Biochemist: This site on the sulfur carrier protein mixes exposed hydrophobic side chains with charged ones, many of them arginines. How does a minibinder cover the greasy surface while satisfying the charges around it?

The target sequence is MAIEVRIPTILRTYTDGAKAVDGNGADLGELFTDLDSRHPGIAARLLDGGELRRFVNVYLNDEDVRFLDGISTALSDGDSVTILPAVAGGMK

The starting binder is SMREKVEAFARSFLQYVKNMTREEIVEFAAKELALPGDEAEELKREAGKAGTREEFLVAVLLFIAEQFYDPEEMPEIKEIVEEEVKKFLKATGQ

Modelled complex:
Amino acid sequence: MAIEVRIPTILRTYTDGAKAVDGNGADLGELFTDLDSRHPGIAARLLDGGELRRFVNVYLNDEDVRFLDGISTALSDGDSVTILPAVAGGMK
Amino acid sequence: SMREKVEAFARSFLQYVKNMTREEIVEFAAKELALPGDEAEELKREAGKAGTREEFLVAVLLFIAEQFYDPEEMPEIKEIVEEEVKKFLKATGQ
Repeated sequence: MAIEVRIPTILRTYTDGAKAVDGNGADLGELFTDLDSRHPGIAARLLDGGELRRFVNVYLNDEDVRFLDGISTALSDGDSVTILPAVAGGMK
Repeated sequence: SMREKVEAFARSFLQYVKNMTREEIVEFAAKELALPGDEAEELKREAGKAGTREEFLVAVLLFIAEQFYDPEEMPEIKEIVEEEVKKFLKATGQ
């Protein structure tokens, strides 16, 4: 399974400058585990306690995963994952 | 689209920080981005140049966006962020 992951500028130091890398995973959480195994340290910048950091959101094929199953969102071969800024939870 | 994502980010951020001081907003952004101390000081310094709350909010939003988007995308993002901040402040009477 090959998932394209577009890497935010601030994290490209973990990917040797690559703007996009490949990852594997049946869901988003597994994808981040796989990314960290390939690019040690990157998951800590994206997750806190197993959840996405507040300013970090993920779009699966241009759809905000917060309106899907969040970190449990299922992935398919050829999917594109983009990491962008957001404020989690919106209004309180 | 990029425009929709930037608009959503800006709107959510502004609503979340609407009652925060400048210092609280800088600390919030630095913590959530996990910025090293020198990057957090740069944010504080650059945003501190703002004379108005509008200028300050634009500066912080653009600083955050620069961490995620490519430089070639930033001119359009700047236009979107400026529009969203202006609309937000007008709507809330600030």

Structural biologist: Every structure and binding outcome here is computed, not measured. Each candidate is compared with the baseline, the best design so far.

Biochemist: Would swapping the starting design for p.Lys5Asn improve binding?

Structural biologist: No, a predicted setback. In the binder's first helix, Lys5 lies against target Tyr59 and Leu84 and forms a salt bridge with Asp62. Asparagine probably lacks the reach and charge for that, though this candidate has no reliable pose to inspect.

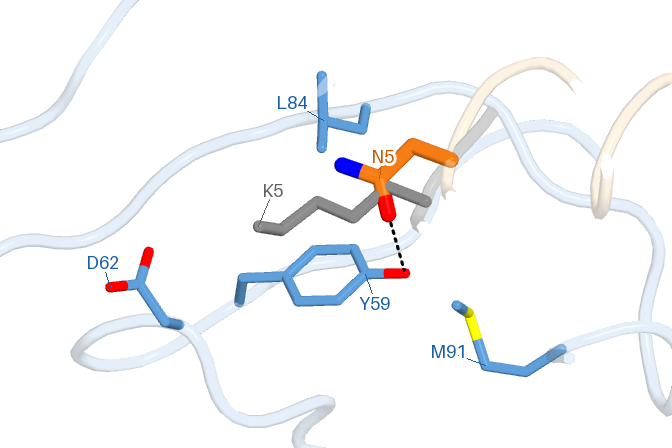
Binder p.Lys5Asn is shown with the old side chain gray, the new one orange, and target Tyr59, Asp62 and Leu84 blue. Here and below, any dashes link polar atoms that lie close in one sampled model; the text follows the consensus of the predictions, so the two can differ.

Biochemist: Is p.Ser12Glu + p.Phe28Glu a gain or a loss?

Structural biologist: A large predicted gain, and the new baseline. Binder Ser12 only grazes the target, whereas Glu12 pairs with target Arg66 and hydrogen-bonds to the Val87 backbone. In the binder's second helix, Glu28 replaces aromatic packing against target Arg54 with a salt bridge. Complementing the arginines plausibly helps, but the edits share the credit.

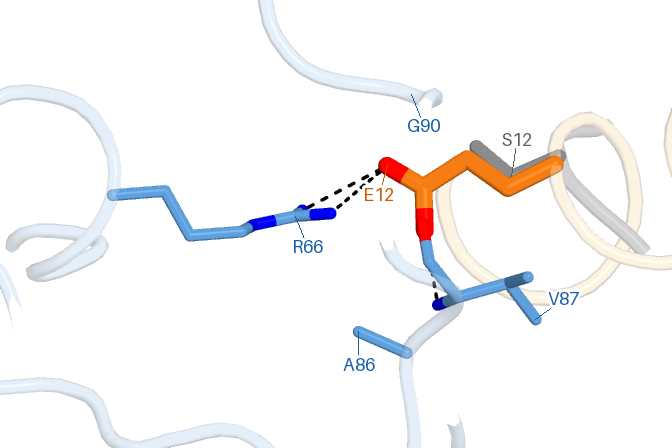
Binder p.Ser12Glu is shown with target Arg66, Val87 and Gly90.

Biochemist: Is p.Glu12Ala going to bind worse?

Structural biologist: Yes, it is predicted to. Alanine still touches target Val87 but loses the hydrogen bond and the bridge to Arg66. That suggests the binder's Glu12 carboxylate contributes in its own right, and it stays.

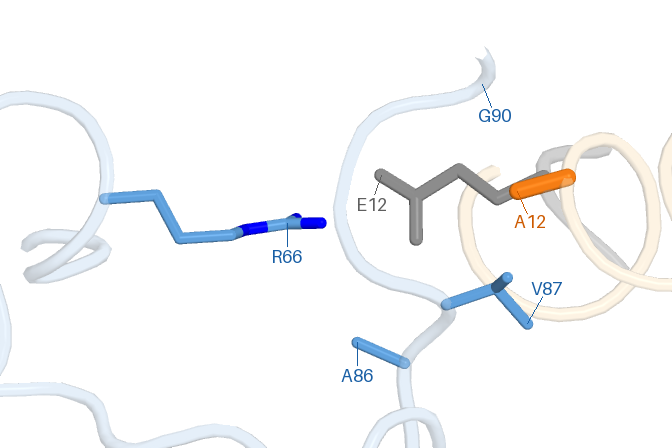
Binder p.Glu12Ala is shown with target Arg66 and Val87.

Biochemist: Does p.Ala29Thr favour or disfavour binding?

Structural biologist: It favours predicted binding and joins the baseline. Ala29, in the binder's second helix, scarcely reaches target Phe55. The larger threonine rests against the ring, probably filling spare room.

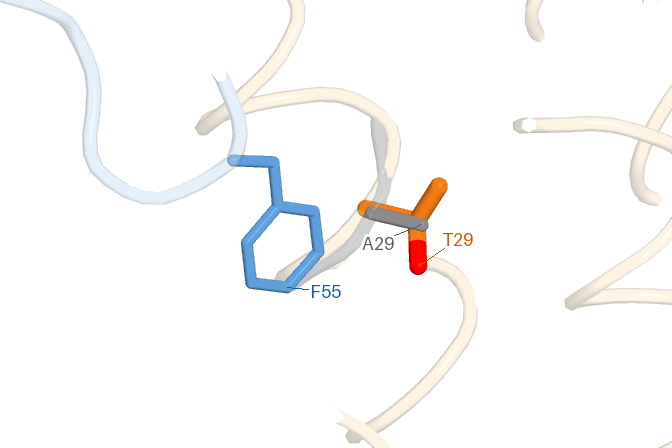
Binder p.Ala29Thr is shown with target Phe55.

Biochemist: Would p.Phe13Gln + p.Glu39Asp improve on that baseline?

Structural biologist: No, a large predicted setback, with no dependable pose. In the baseline, binder Phe13 covers target Phe55 and Val87, while binder Glu39, in the third helix, touches target Ile10 and pairs with Arg45. Making the hydrophobic contact polar or shortening the acid could each hurt.

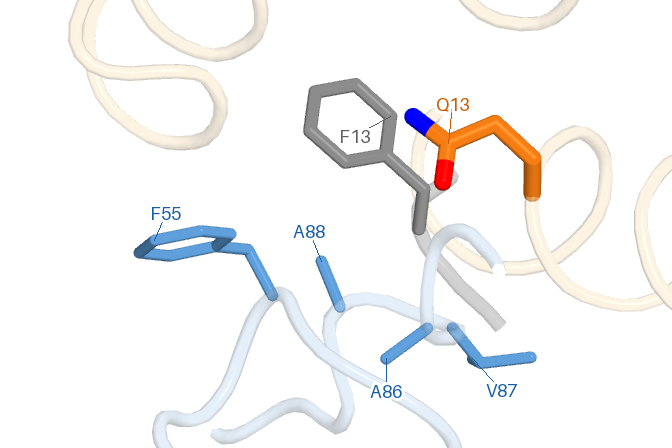
Binder p.Phe13Gln is shown with target Phe55 and Val87.

Biochemist: Is p.Lys5Phe + p.Pro36Asp a gain or a loss?

Structural biologist: A large computed loss. Phenylalanine keeps the packing against target Tyr59 and Leu84 but cannot pair with Asp62. The binder's loop residue Pro36 leans on target Arg45, while aspartate finds no steady partner despite its complementary charge. Binder Glu32 also loses its bridge to target Arg54. Either edit could be responsible.

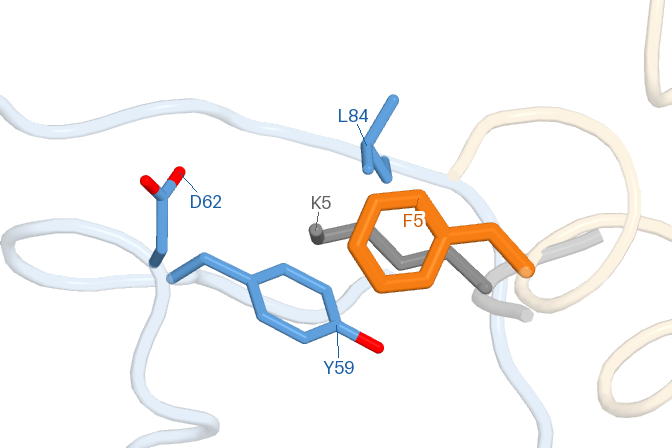
Binder p.Lys5Phe is shown with target Tyr59, Asp62 and Leu84.

Biochemist: Is p.Glu7Ile going to bind worse?

Structural biologist: No, about equally in the prediction. Neither side chain at this first-helix position holds a contact with the target, which probably explains the indifference. The baseline keeps Glu7.

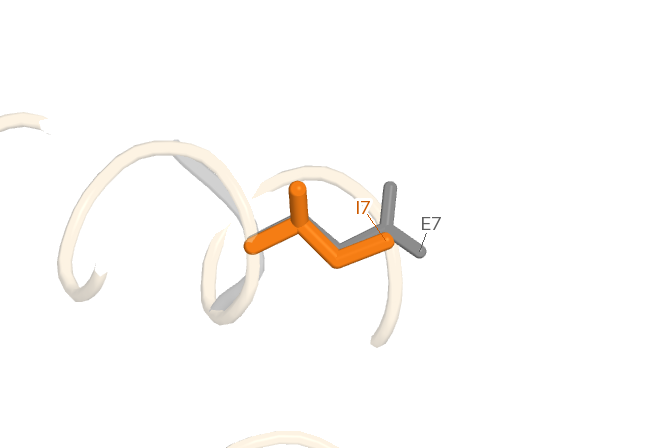
Binder p.Glu7Ile is shown with no target residue near enough to draw.

Biochemist: Comment on whether p.Glu12Ala + p.Gln67Phe favours binding.

Structural biologist: It strongly disfavours predicted binding. Alanine again gives up the polar contacts with target Arg66 and Val87. In the binder's fourth helix, Phe67 retains glutamine's backbone hydrogen bonds to target Thr9 and Ile10, but neighbouring binder Phe68 loses its bond to the Thr9 backbone. The alanine alone costs less on an earlier baseline, so Phe67 may add harm.

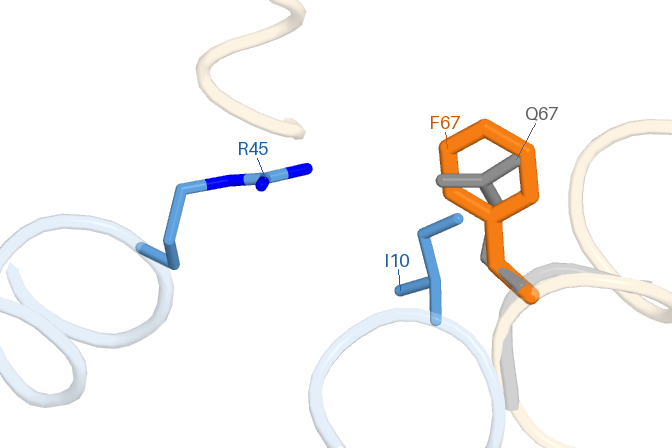
Binder p.Gln67Phe is shown with target Ile10 and Arg45.

Biochemist: Would swapping the baseline for p.Tyr16Gln + p.Asp70Trp be an improvement?

Structural biologist: No, a major predicted setback. Binder Tyr16, in the first helix, hydrogen-bonds to target Arg54 and nestles against Phe55 and Val87. Binder Asp70, in a loop, bonds to target Thr9 and pairs with Arg12. The edits remove tyrosine's ring and aspartate's charge, but without a trustworthy pose the cause stays uncertain.

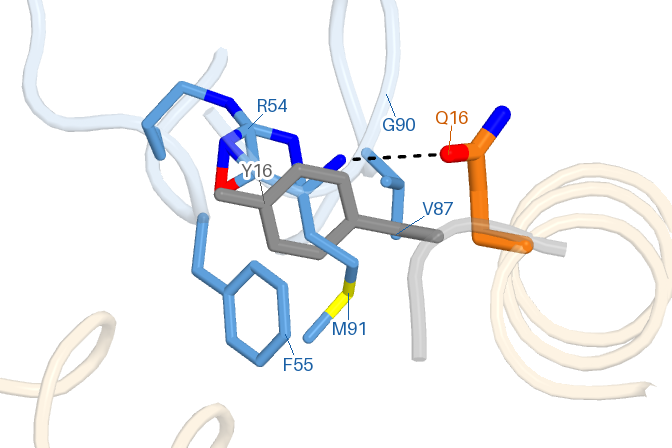
Binder p.Tyr16Gln is shown with target Arg54, Phe55 and Val87.

Biochemist: Is p.Ala34Glu a gain or a loss?

Structural biologist: A large predicted loss. Binder Ala34, in a loop, touches target Arg45 and Arg53, and its backbone bonds to Arg45. Glutamate gains a salt bridge with Arg53 but loses Arg45, and nearby binder Lys31, Glu32 and Pro36 lose contacts too. The new ion pair seems to come at the expense of the loop's fit.

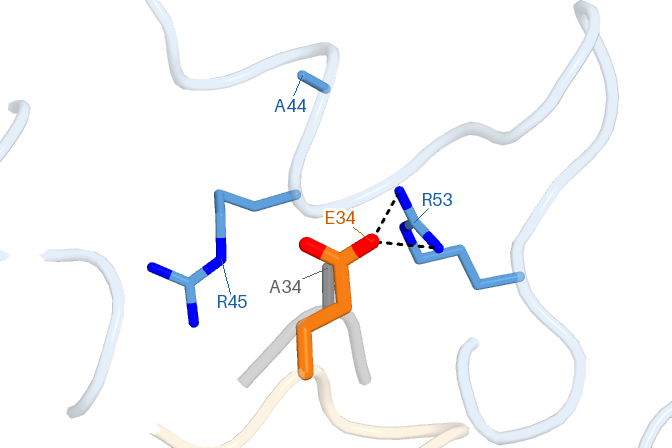
Binder p.Ala34Glu is shown with target Ala44, Arg45 and Arg53.

Biochemist: Is p.Tyr16Asn + p.Gln67Ser going to bind worse?

Structural biologist: Yes, far worse as modelled. Binder Asn16 keeps target Val87 but no longer reaches Arg54 or Phe55. Binder Ser67 preserves glutamine's contacts, although Phe68 again loses its backbone bond to target Thr9. The missing ring is a plausible cause, but it isn't isolated.

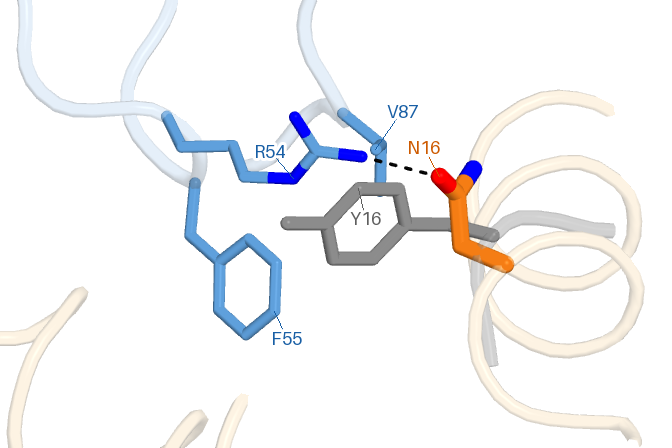
Binder p.Tyr16Asn is shown with target Arg54, Phe55 and Val87.

Biochemist: Does p.Phe13Pro + p.Gln67Lys favour or disfavour binding?

Structural biologist: It strongly disfavours computed binding. Binder Pro13 loses target Phe55, and binder Glu12 and Tyr16 lose hydrogen bonds, perhaps because proline distorts their helix. Binder Lys67 keeps glutamine's contacts but brings positive charge near target Arg45, which might also hurt.

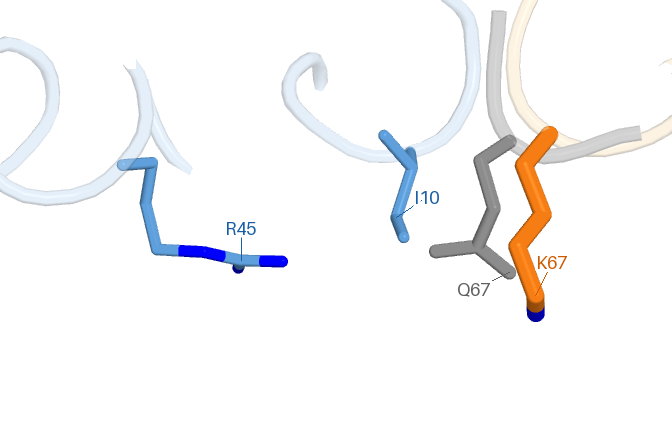
Binder p.Gln67Lys is shown with target Ile10 and Arg45.

Biochemist: Would p.Pro36Leu + p.Gln67Val improve on the baseline?

Structural biologist: Yes, a predicted improvement, and both edits carry forward. The partners are unchanged: target Arg45 for binder Leu36, and target Thr9 and Ile10 for binder Val67. Binder Phe68 gains a hydrogen bond from its backbone to target Thr9, while binder Glu39 leaves target Ile10. The aliphatic side chains may fit better, but the contacts don't settle why.

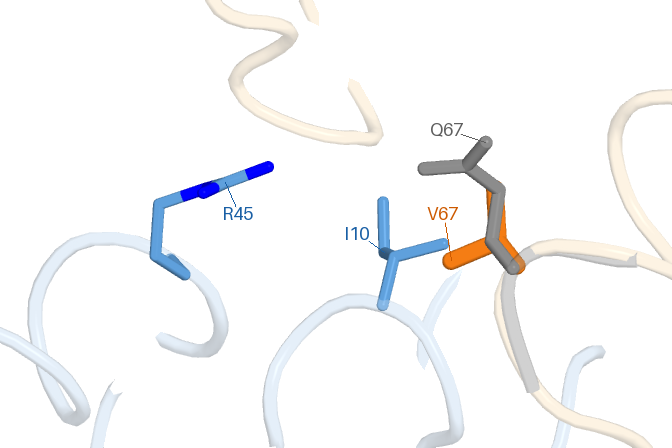
Binder p.Gln67Val is shown with target Ile10 and Arg45.

Biochemist: Is p.Lys31Tyr + p.Glu32Leu a gain or a loss?

Structural biologist: A large modelled loss. In the binder's second helix, Tyr31 drops lysine's backbone bond to target Arg53. Binder Leu32 still lies against target Arg54 and Phe55, but its side chain cannot hydrogen-bond to the Arg54 backbone. Packing alone seems insufficient here, though the edits aren't separated.

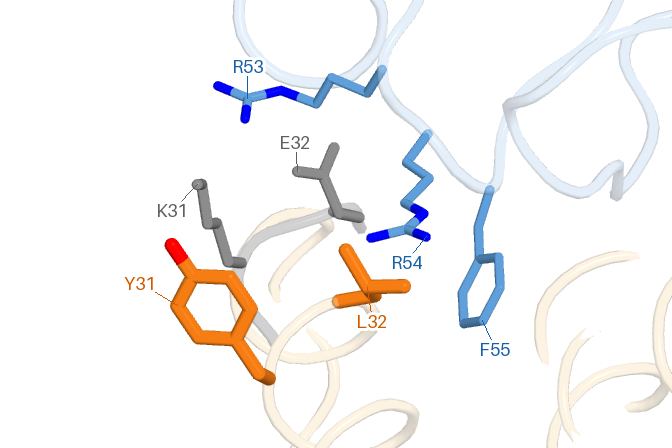
Binder p.Lys31Tyr + p.Glu32Leu is shown with target Arg53, Arg54 and Phe55.

Biochemist: Is p.Leu36Trp + p.Tyr69Ser going to bind worse?

Structural biologist: Yes, it is expected to bind far worse, and no convincing pose emerges. Tryptophan may crowd the spot where leucine meets target Arg45. Serine removes the ring that the binder's loop residue Tyr69 sets against target Leu84 and Pro85. Either could matter.

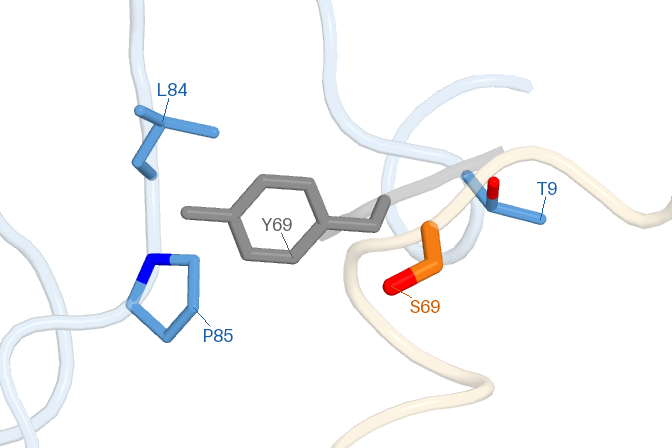
Binder p.Tyr69Ser is shown with target Thr9, Leu84 and Pro85.

Biochemist: Comment on whether p.Tyr69His favours binding.

Structural biologist: It strongly disfavours predicted binding. Histidine keeps the backbone bond to target Thr9 and the contact with Leu84, but loses Pro85, and contacts shift across the interface. Tyrosine's larger, less polar ring probably helps seat the whole binder.

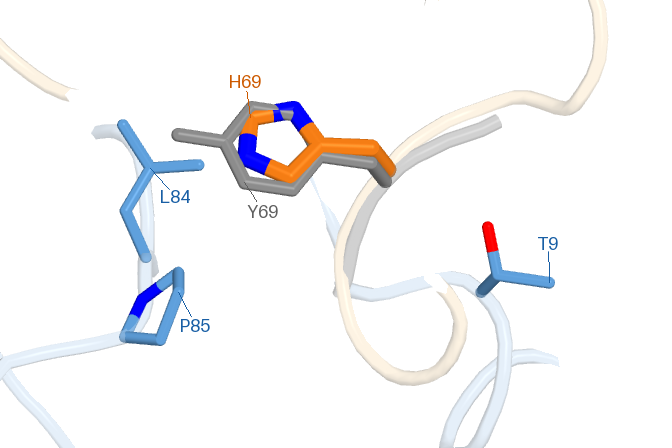
Binder p.Tyr69His is shown with target Thr9, Leu84 and Pro85.

Biochemist: Would swapping the baseline for p.Ala34Ser improve binding?

Structural biologist: No, a predicted setback. Serine only brushes target Arg45, losing alanine's backbone bond to it and the contact with Arg53. As with glutamate, a more polar side chain seems to unsettle this binder loop.

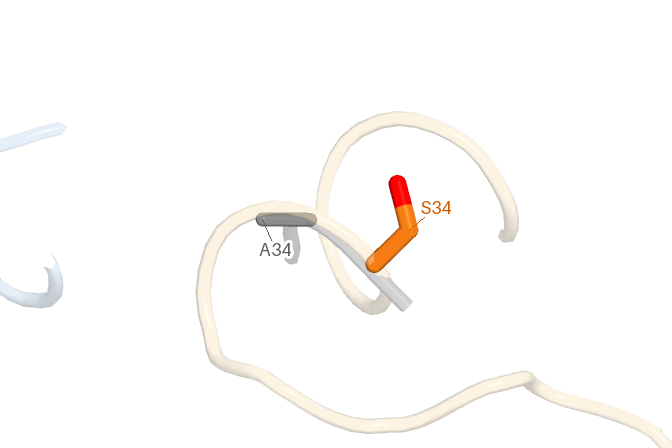
Binder p.Ala34Ser is shown with the old binder laid onto the new pose and no target residue near enough to draw.

Biochemist: Which design comes out best overall?

Structural biologist: The one carrying p.Ser12Glu + p.Phe28Glu + p.Ala29Thr + p.Pro36Leu + p.Gln67Val. It is predicted to bind far better than the start, with a confidently modelled interface.

Its sequence is SMREKVEAFAREFLQYVKNMTREEIVEETAKELALLGDEAEELKREAGKAGTREEFLVAVLLFIAEVFYDPEEMPEIKEIVEEEVKKFLKATGQ

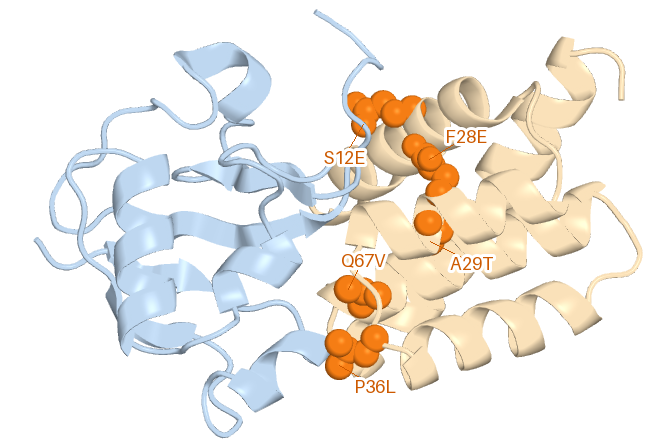
The final complex is shown with the target pale blue, the binder pale orange, and side chains that differ from the start as orange spheres.

Biochemist: So what does this target want from a binder?

Structural biologist: The predictions favour a hydrophobic centre ringed by matched charges. Binder aromatics Phe13 and Tyr16 cover target Phe55 and Val87, with binder Thr29 adding packing against Phe55. Binder Phe9, Phe68 and Tyr69 cover the stretch around target Pro85, where histidine is a poor substitute for the tyrosine.

At the rim, binder acids Glu12, Glu28, Glu39 and Asp70 meet target Arg66, Arg54, Arg45 and Arg12 respectively. Binder Lys5 meets target Asp62, and binder Glu32 bonds to the target's backbone. The binder's own backbone from Val67 to Tyr69 holds target Thr9. Alanine is favoured at binder position 34, and leucine and valine, judged only together, at 36 and 67.

The predictions argue against shrinking the central aromatics, removing the charge of binder Lys5 or Glu12, or putting polar side chains into the loop beside target Arg45 merely because an arginine is near.